Client: My target is a bacterial helix-turn-helix transcriptional regulator: MTKESGVKFLTIAELARRWRVSKSWVDKAKALHPETLPKYIKIGRLIRFPLDEVIKHEQQSLNWVEGE

The starting nanobody, numbered sequentially along its chain, is: EVQLLESGGGLVQAGDSLRLSCAASGRTFLLHNTGWFRQAPGKEREFVAAINVIVGVTYYADSVKGRFTISRDNAKNTVYLQMNSLKPEDTAIYYCAARNDTSRGSIRRPEGYEYWGQGTQVTVSS

Here is the predicted structure of the unmutated complex.
């Protein structure tokens, strides 16, 4: 847990590492089909993915596995 | 806009191992789940294994648990099926299939998959 903020963020590089994909994979997804990525915020030129949005996205990618 | 190509099939003896590959090309960032299905002559296509390539969670049919391992190499856009302790009943055409995170339906059913390869033959003799 980040001190005082209570929020942790991932960079593009950290998200790529977490998903074991290239940074280019994430960059292409962001440019062409941003709906395939977790929600993110833009602070100037910086892209940041809130960890809770990343986890929500990952859980959603698994929900339809159960036959819904 | 996505193509899947299976490789690694062949003729082997019972007890042998084979490794199948499913190489994806095109807009691979659309693919979040990849699975293997198989179809023996005169039978319906049946689920073998699947992996969520984003988080790495795996799923197996009961008939292959402990013998088959599905894995991913996202840098190569490739999913592997390591098949150990092969039996004659494993003889089938093996199909790679893939879907995005917006697809509906069970990961275990063919109807839930949007993209399919052409298949690779695996024959296990006794």
């Amino acid at each position: 847990m980040t001190k005082e903020s209570g929020v942790k963020f991932l960079t593009i590089a950290e998200l790529a590492r977490r998903w074991r994909v290239s940074k280019s994979w994430v960059d292409k997804a962001k440019a062409l089909h941003p709906e395939t990525l977790p929600k993110y915020i833009k602070i100037g030129r910086l892209i940041r993915f809130p960890l809770d949005e990343v986890i929500k996205h990952e859980q959603q990618s698994l929900n339809w596995v159960e036959g819904e | 806009e996505v193509q899947l190509l299976e490789s690694g099939g062949g003729l082997v003896q019972a007890g042998d191992s084979l490794r199948l590959s499913c190489a994806a090309s095109g807009r691979t960032f659309l693919l979040h789940n990849t699975g293997w299905f198989r179809q023996a002559p005169g039978k319906e296509r049946e689920f073998v294994a699947a992996i969520n390539v984003i988080v790495g969670v795996t799923y197996y049919a009961d008939s292959v648990k402990g013998r088959f391992t599905i894995s991913r190499d996202n840098a190569k856009n490739t999913v592997y099926l390591q098949m150990n302790s092969l039996k004659p009943e494993d003889t089938a055409i093996y199909y790679c299939a893939a879907r995005n995170d917006t697809s509906r339906g069970s990961i275990r059913r063919p109807e839930g998959y949007e993209y399919w390869g052409q298949g690779t033959q695996v024959t296990v003799s006794s």

How does it sit?

Consultant: It has no reliable placement, so its contacts are unknown. All structures and outcomes here are computed predictions, untested by experiment. Each variant builds on the best design so far, the parent sequence, and only improvements carry forward.

Client: Might p.Val55Asn + p.Tyr59Phe, in CDR2, be expected to bind more poorly?

Consultant: Yes, poorer binding is expected. One replacement makes a hydrophobic position polar and the other removes a hydroxyl, but no dependable contacts explain the loss.

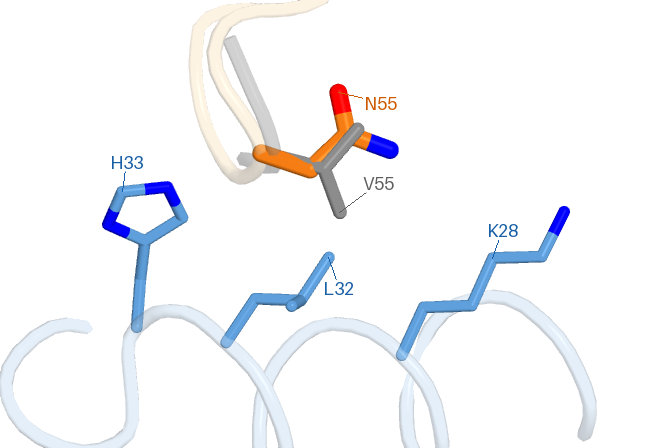
Binder p.Val55Asn with target Lys28, Leu32 and His33 in blue, the old side chain (gray) overlaid on the pose of the new (orange). Throughout, dashed lines are the polar contacts of just the one model drawn; some don't hold up in repeat predictions, and the text doesn't count them.

Client: Does p.Phe29Tyr + p.Ser103Thr strengthen or weaken the complex?

Consultant: Neither, by prediction. These conservative replacements add a hydroxyl in CDR1 and a methyl in CDR3, and placement remains uncertain.

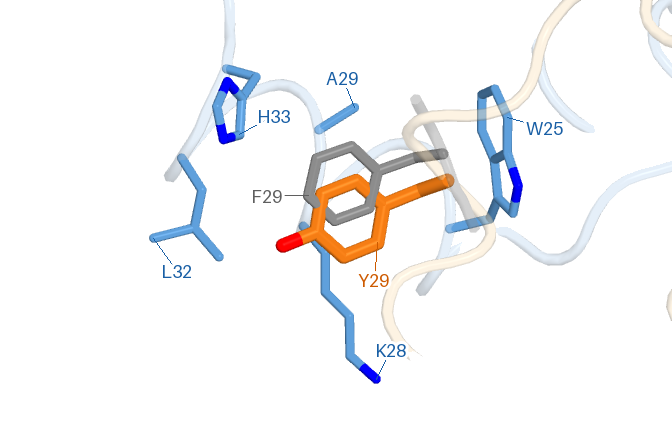
Binder p.Phe29Tyr with target Trp25, Lys28 and His33.

Client: How does p.Asn33Asp + p.Asp101Trp stack up against the parent sequence?

Consultant: Behind it in predicted binding. CDR1 gains a negative charge while CDR3 trades one for a large aromatic ring. Their separate effects are unknown.

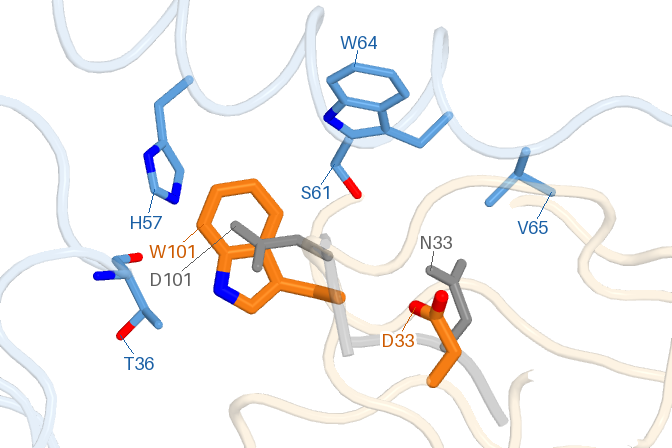
Binder p.Asn33Asp + p.Asp101Trp with target Thr36, His57 and Ser61.

Client: Might p.Asn33Met + p.Ser103Asn bind more poorly?

Consultant: No; predicted binding is similar. A flexible hydrophobic side chain in CDR1 and an amide in CDR3 leave the pose unresolved.

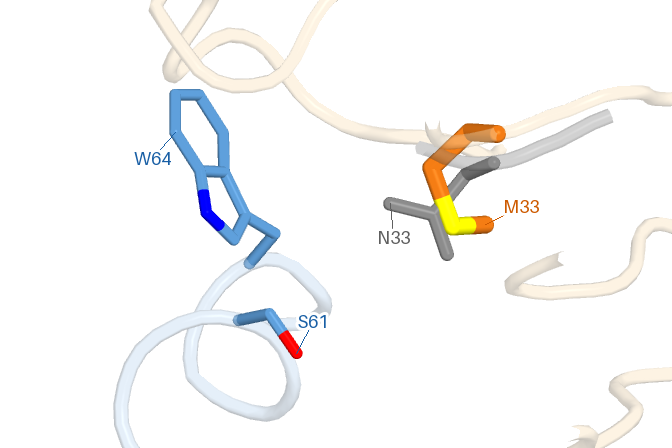
Binder p.Asn33Met with target Ser61 and Trp64.

Client: Does p.Asn33Tyr + p.Tyr59Lys strengthen or weaken the complex?

Consultant: It is predicted to do neither. With a new ring in CDR1 and a positive charge in CDR2, the nanobody still lacks a convincing position.

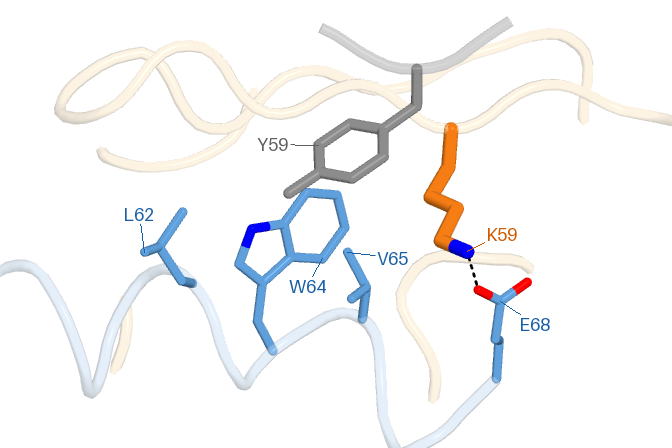
Binder p.Tyr59Lys with target Trp64, Val65 and Glu68.

Client: How does p.Asn52Gly + p.Ser103Asp compare with the parent sequence?

Consultant: Its modelled binding falls behind. Glycine may loosen CDR2 and aspartate adds charge to CDR3, but the pose is too uncertain to supply a cause.

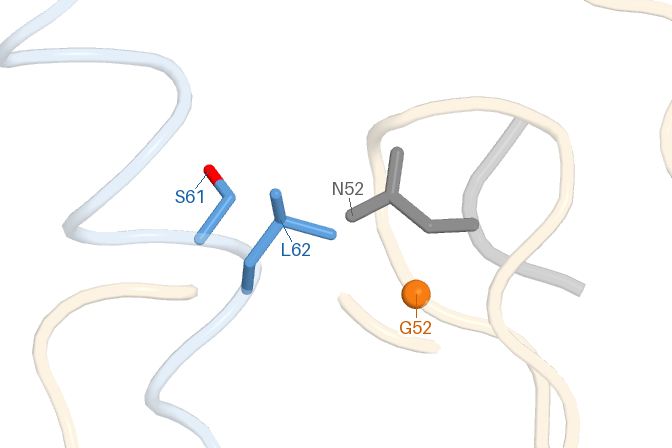
Binder p.Asn52Gly with target Ser61 and Leu62.

Client: Might p.Asn52Asp alone bind more poorly?

Consultant: Yes, that is the prediction. Aspartate keeps asparagine's shape but is charged and loses its side-chain hydrogen-bond donor. The amide may matter, though placement stays unclear.

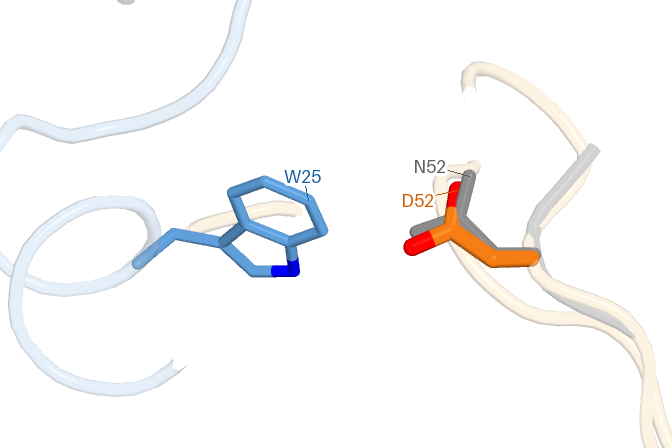
Binder p.Asn52Asp with target Trp25, the old binder overlaid on the new pose.

Client: Does p.His32Lys + p.Asp101Trp strengthen or weaken the complex?

Consultant: It strengthens the predicted complex and becomes the parent sequence. A credible pose emerges: Lys32 in CDR1 rests against target Ser61, and Trp101 in CDR3 covers target Thr36, His57 and Ser61. A broad ring plausibly suits this helical surface better than a small acid. However, Trp101 also appeared in an earlier losing pair, so it cannot take sole credit.

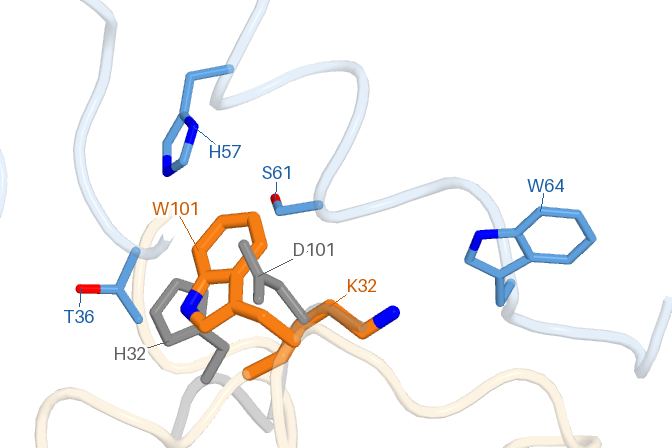
Binder p.His32Lys + p.Asp101Trp with target Thr36, His57 and Ser61.

Client: How does p.Phe29Gln + p.Leu30Lys, in CDR1, stack up?

Consultant: Behind the parent sequence in predicted binding. Binder Phe29 lies against target Trp25, Lys28, Ala29, Leu32 and His33; glutamine loses Leu32 and His33. Binder Lys30 meets target His33 as leucine does. Elsewhere, binder Arg27 loses its hydrogen bond to that histidine, and binder Val55 leaves target Leu62. Polar replacements probably suit this largely hydrophobic patch less well.

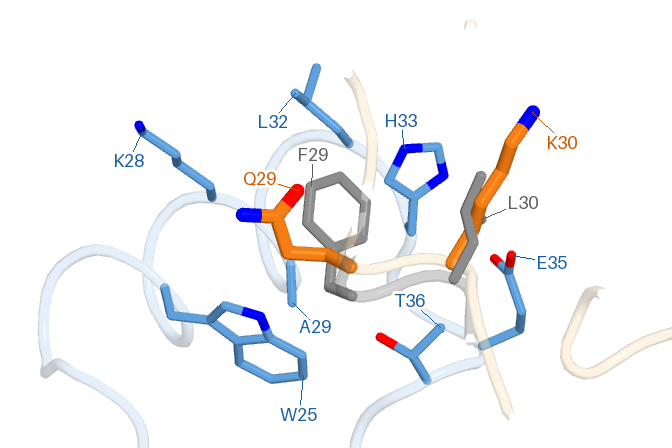
Binder p.Phe29Gln + p.Leu30Lys with target Trp25, Leu32 and His33.

Client: Might p.Ile54Leu + p.Glu114Lys bind more poorly?

Consultant: No; it is expected to bind better, and both replacements carry forward. In CDR2, Ile54 touches target Trp19 and Trp25, whereas leucine, branching farther from the backbone, keeps only Trp19. Binder Val55 also loses target Leu62. Position 114 in CDR3 reverses charge, with no persistent target contact either way. These contacts don't explain the gain.

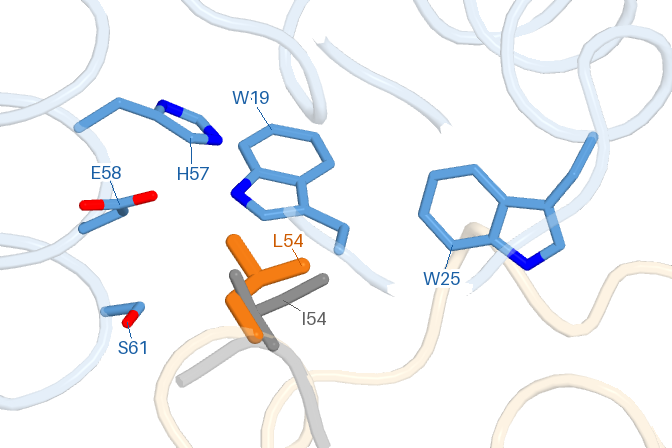
Binder p.Ile54Leu with target Trp19 and Trp25.

Client: Does p.Leu54Pro + p.Ser106Leu strengthen or weaken the complex?

Consultant: It greatly weakens the modelled complex. Binder Pro54 still meets target Trp19, and position 106 in CDR3 only grazes the target's C-terminal end with either side chain. Binder Tyr59 loses target Trp64. Proline's constrained backbone may distort CDR2, although its effect isn't isolated.

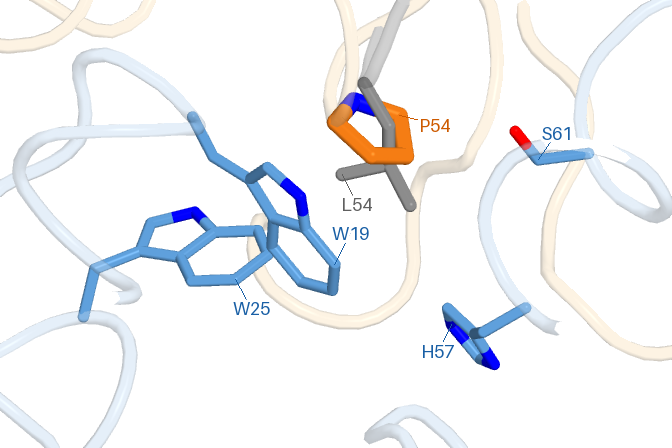
Binder p.Leu54Pro with target Trp19 and Trp25.

Client: How does p.Asn33Arg + p.Leu54Phe fare against the parent sequence?

Consultant: Far behind in predicted binding. Binder Asn33 only brushes target Ser61, while arginine hydrogen-bonds to the backbone of target Ser61 and Leu62. Binder Phe54 keeps target Trp19 and adds Trp25 and Ser61. Binder Val55 regains target Leu62, but binder Tyr59 loses target Trp64. Extra contacts need not help: the added bulk or charge may disturb the fit.

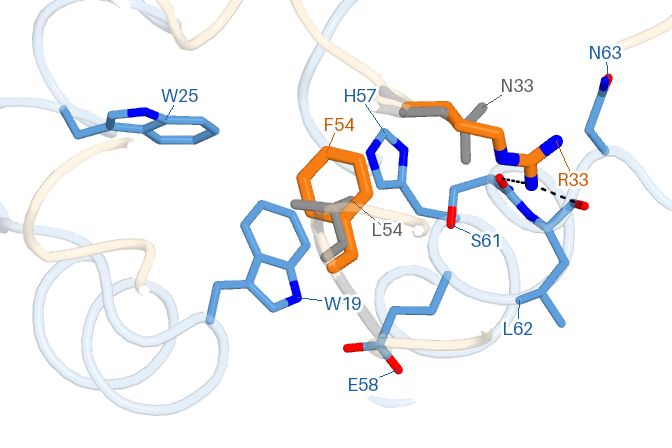
Binder p.Asn33Arg + p.Leu54Phe with target Trp19, Trp25, Ser61 and Leu62.

Client: Might p.Tyr59Phe + p.Ser106Asn bind more poorly?

Consultant: No; similar binding is expected. Without its hydroxyl, the binder's ring at 59 shifts from target Trp64 to Val65. Binder Asn106 leans on and hydrogen-bonds to target Glu68, which serine scarcely reaches. A bond to a possibly mobile chain end may be worth little.

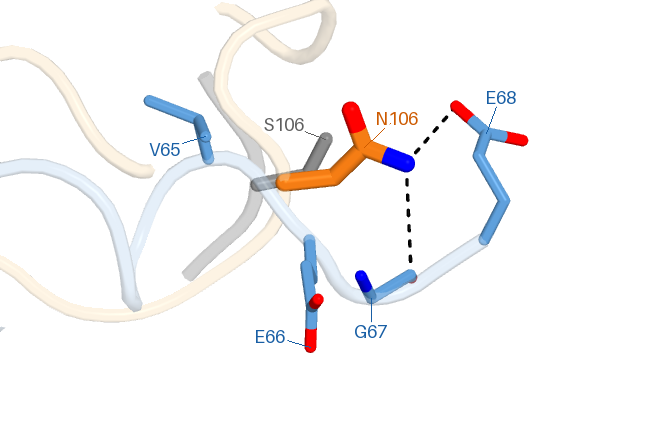
Binder p.Ser106Asn with target Val65 and Glu68.

Client: Does p.Asn33Asp alone strengthen or weaken the complex?

Consultant: It strengthens the predicted complex and joins the parent sequence. Aspartate, like asparagine, only skims target Ser61, but binder Trp101 now also reaches target Gln60. Adding charge without bulk may help indirectly by adjusting the neighbouring loops. The same replacement loses when paired with Trp101 in the starting design, so context seems important.

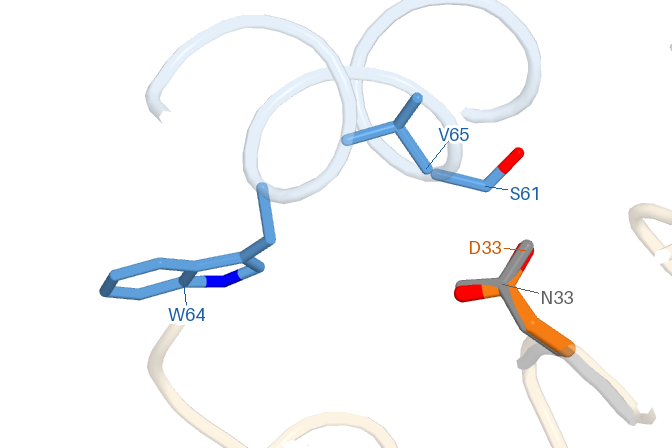
Binder p.Asn33Asp with target Ser61 and Trp64.

Client: How does p.Phe29Leu stack up against the parent sequence?

Consultant: Far behind in computed binding. Leucine keeps target Trp25, Lys28 and His33 but loses Ala29 and Leu32. Binder Asn74 also parts from target Arg20, and binder Trp101 from target Gln60. This single replacement suggests that hydrophobicity is not enough: the patch appears to need a broad, flat ring.

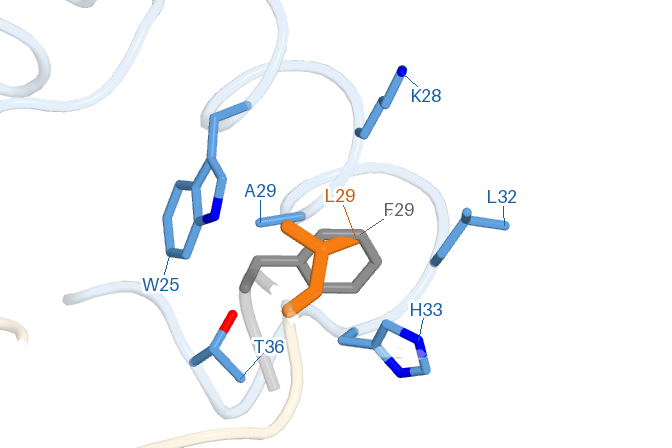
Binder p.Phe29Leu with target Trp25, Ala29 and Leu32.

Client: Might p.Arg99Tyr + p.Ser106Asn, in CDR3, bind more poorly?

Consultant: Yes, much poorer binding is expected. Binder position 99 goes from grazing target Trp64 to resting on Asn63, and position 106 from grazing target Glu68 to resting on Val65. Binder Trp101 gains packing and a backbone hydrogen bond with target Glu35 but loses Gln60. Since Asn106 is tolerated in another pair, losing arginine may be what rearranges the loop, though no variant isolates it.

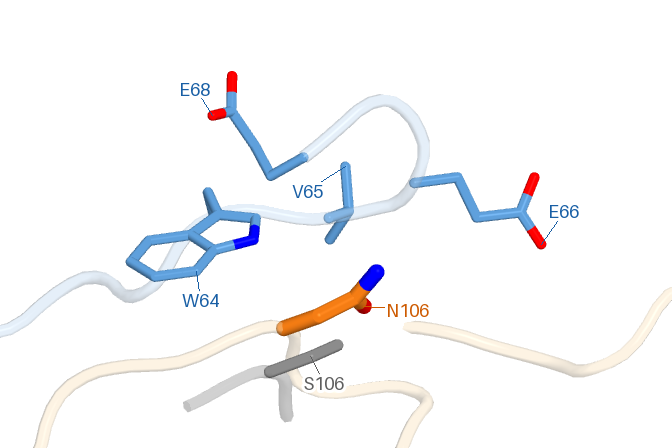
Binder p.Ser106Asn with target Val65 and Glu68.

Client: Which design is best overall?

Consultant: The one carrying p.His32Lys + p.Asn33Asp + p.Ile54Leu + p.Asp101Trp + p.Glu114Lys. It is predicted to bind far better than the start, with moderate confidence in its interface: EVQLLESGGGLVQAGDSLRLSCAASGRTFLLKDTGWFRQAPGKEREFVAAINVLVGVTYYADSVKGRFTISRDNAKNTVYLQMNSLKPEDTAIYYCAARNWTSRGSIRRPEGYKYWGQGTQVTVSS

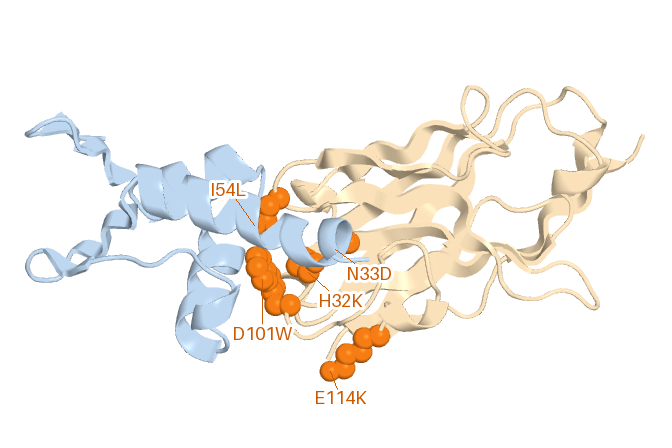
The final complex, with the target pale blue, the binder pale orange and the replaced side chains as orange spheres.

Client: What does this target want from a binder?

Consultant: The predictions favor aromatic rings on its helices: binder Phe29 on the patch from target Trp25 to His33, and binder Trp101 across target Thr36, His57, Gln60 and Ser61. Hydrogen-bond donors, binder Lys32 and Asn52, engage the backbone of target Ser61. Aliphatic binder residues Leu30, Leu54, Val55 and Val57 meet target His33, Trp19, Glu58 and Leu62, respectively. Framework Asn74 and Ala75 hydrogen-bond to the target backbone at Trp19 and Arg20, although binder Arg72 puts a like charge near that arginine.

In this setting, the predictions also favor a small acid at binder position 33. They argue against giving up the ring at 29 or the amide at 52 and, less certainly because those replacements come in pairs, against proline or phenylalanine at 54, arginine at 33 and tyrosine at 99.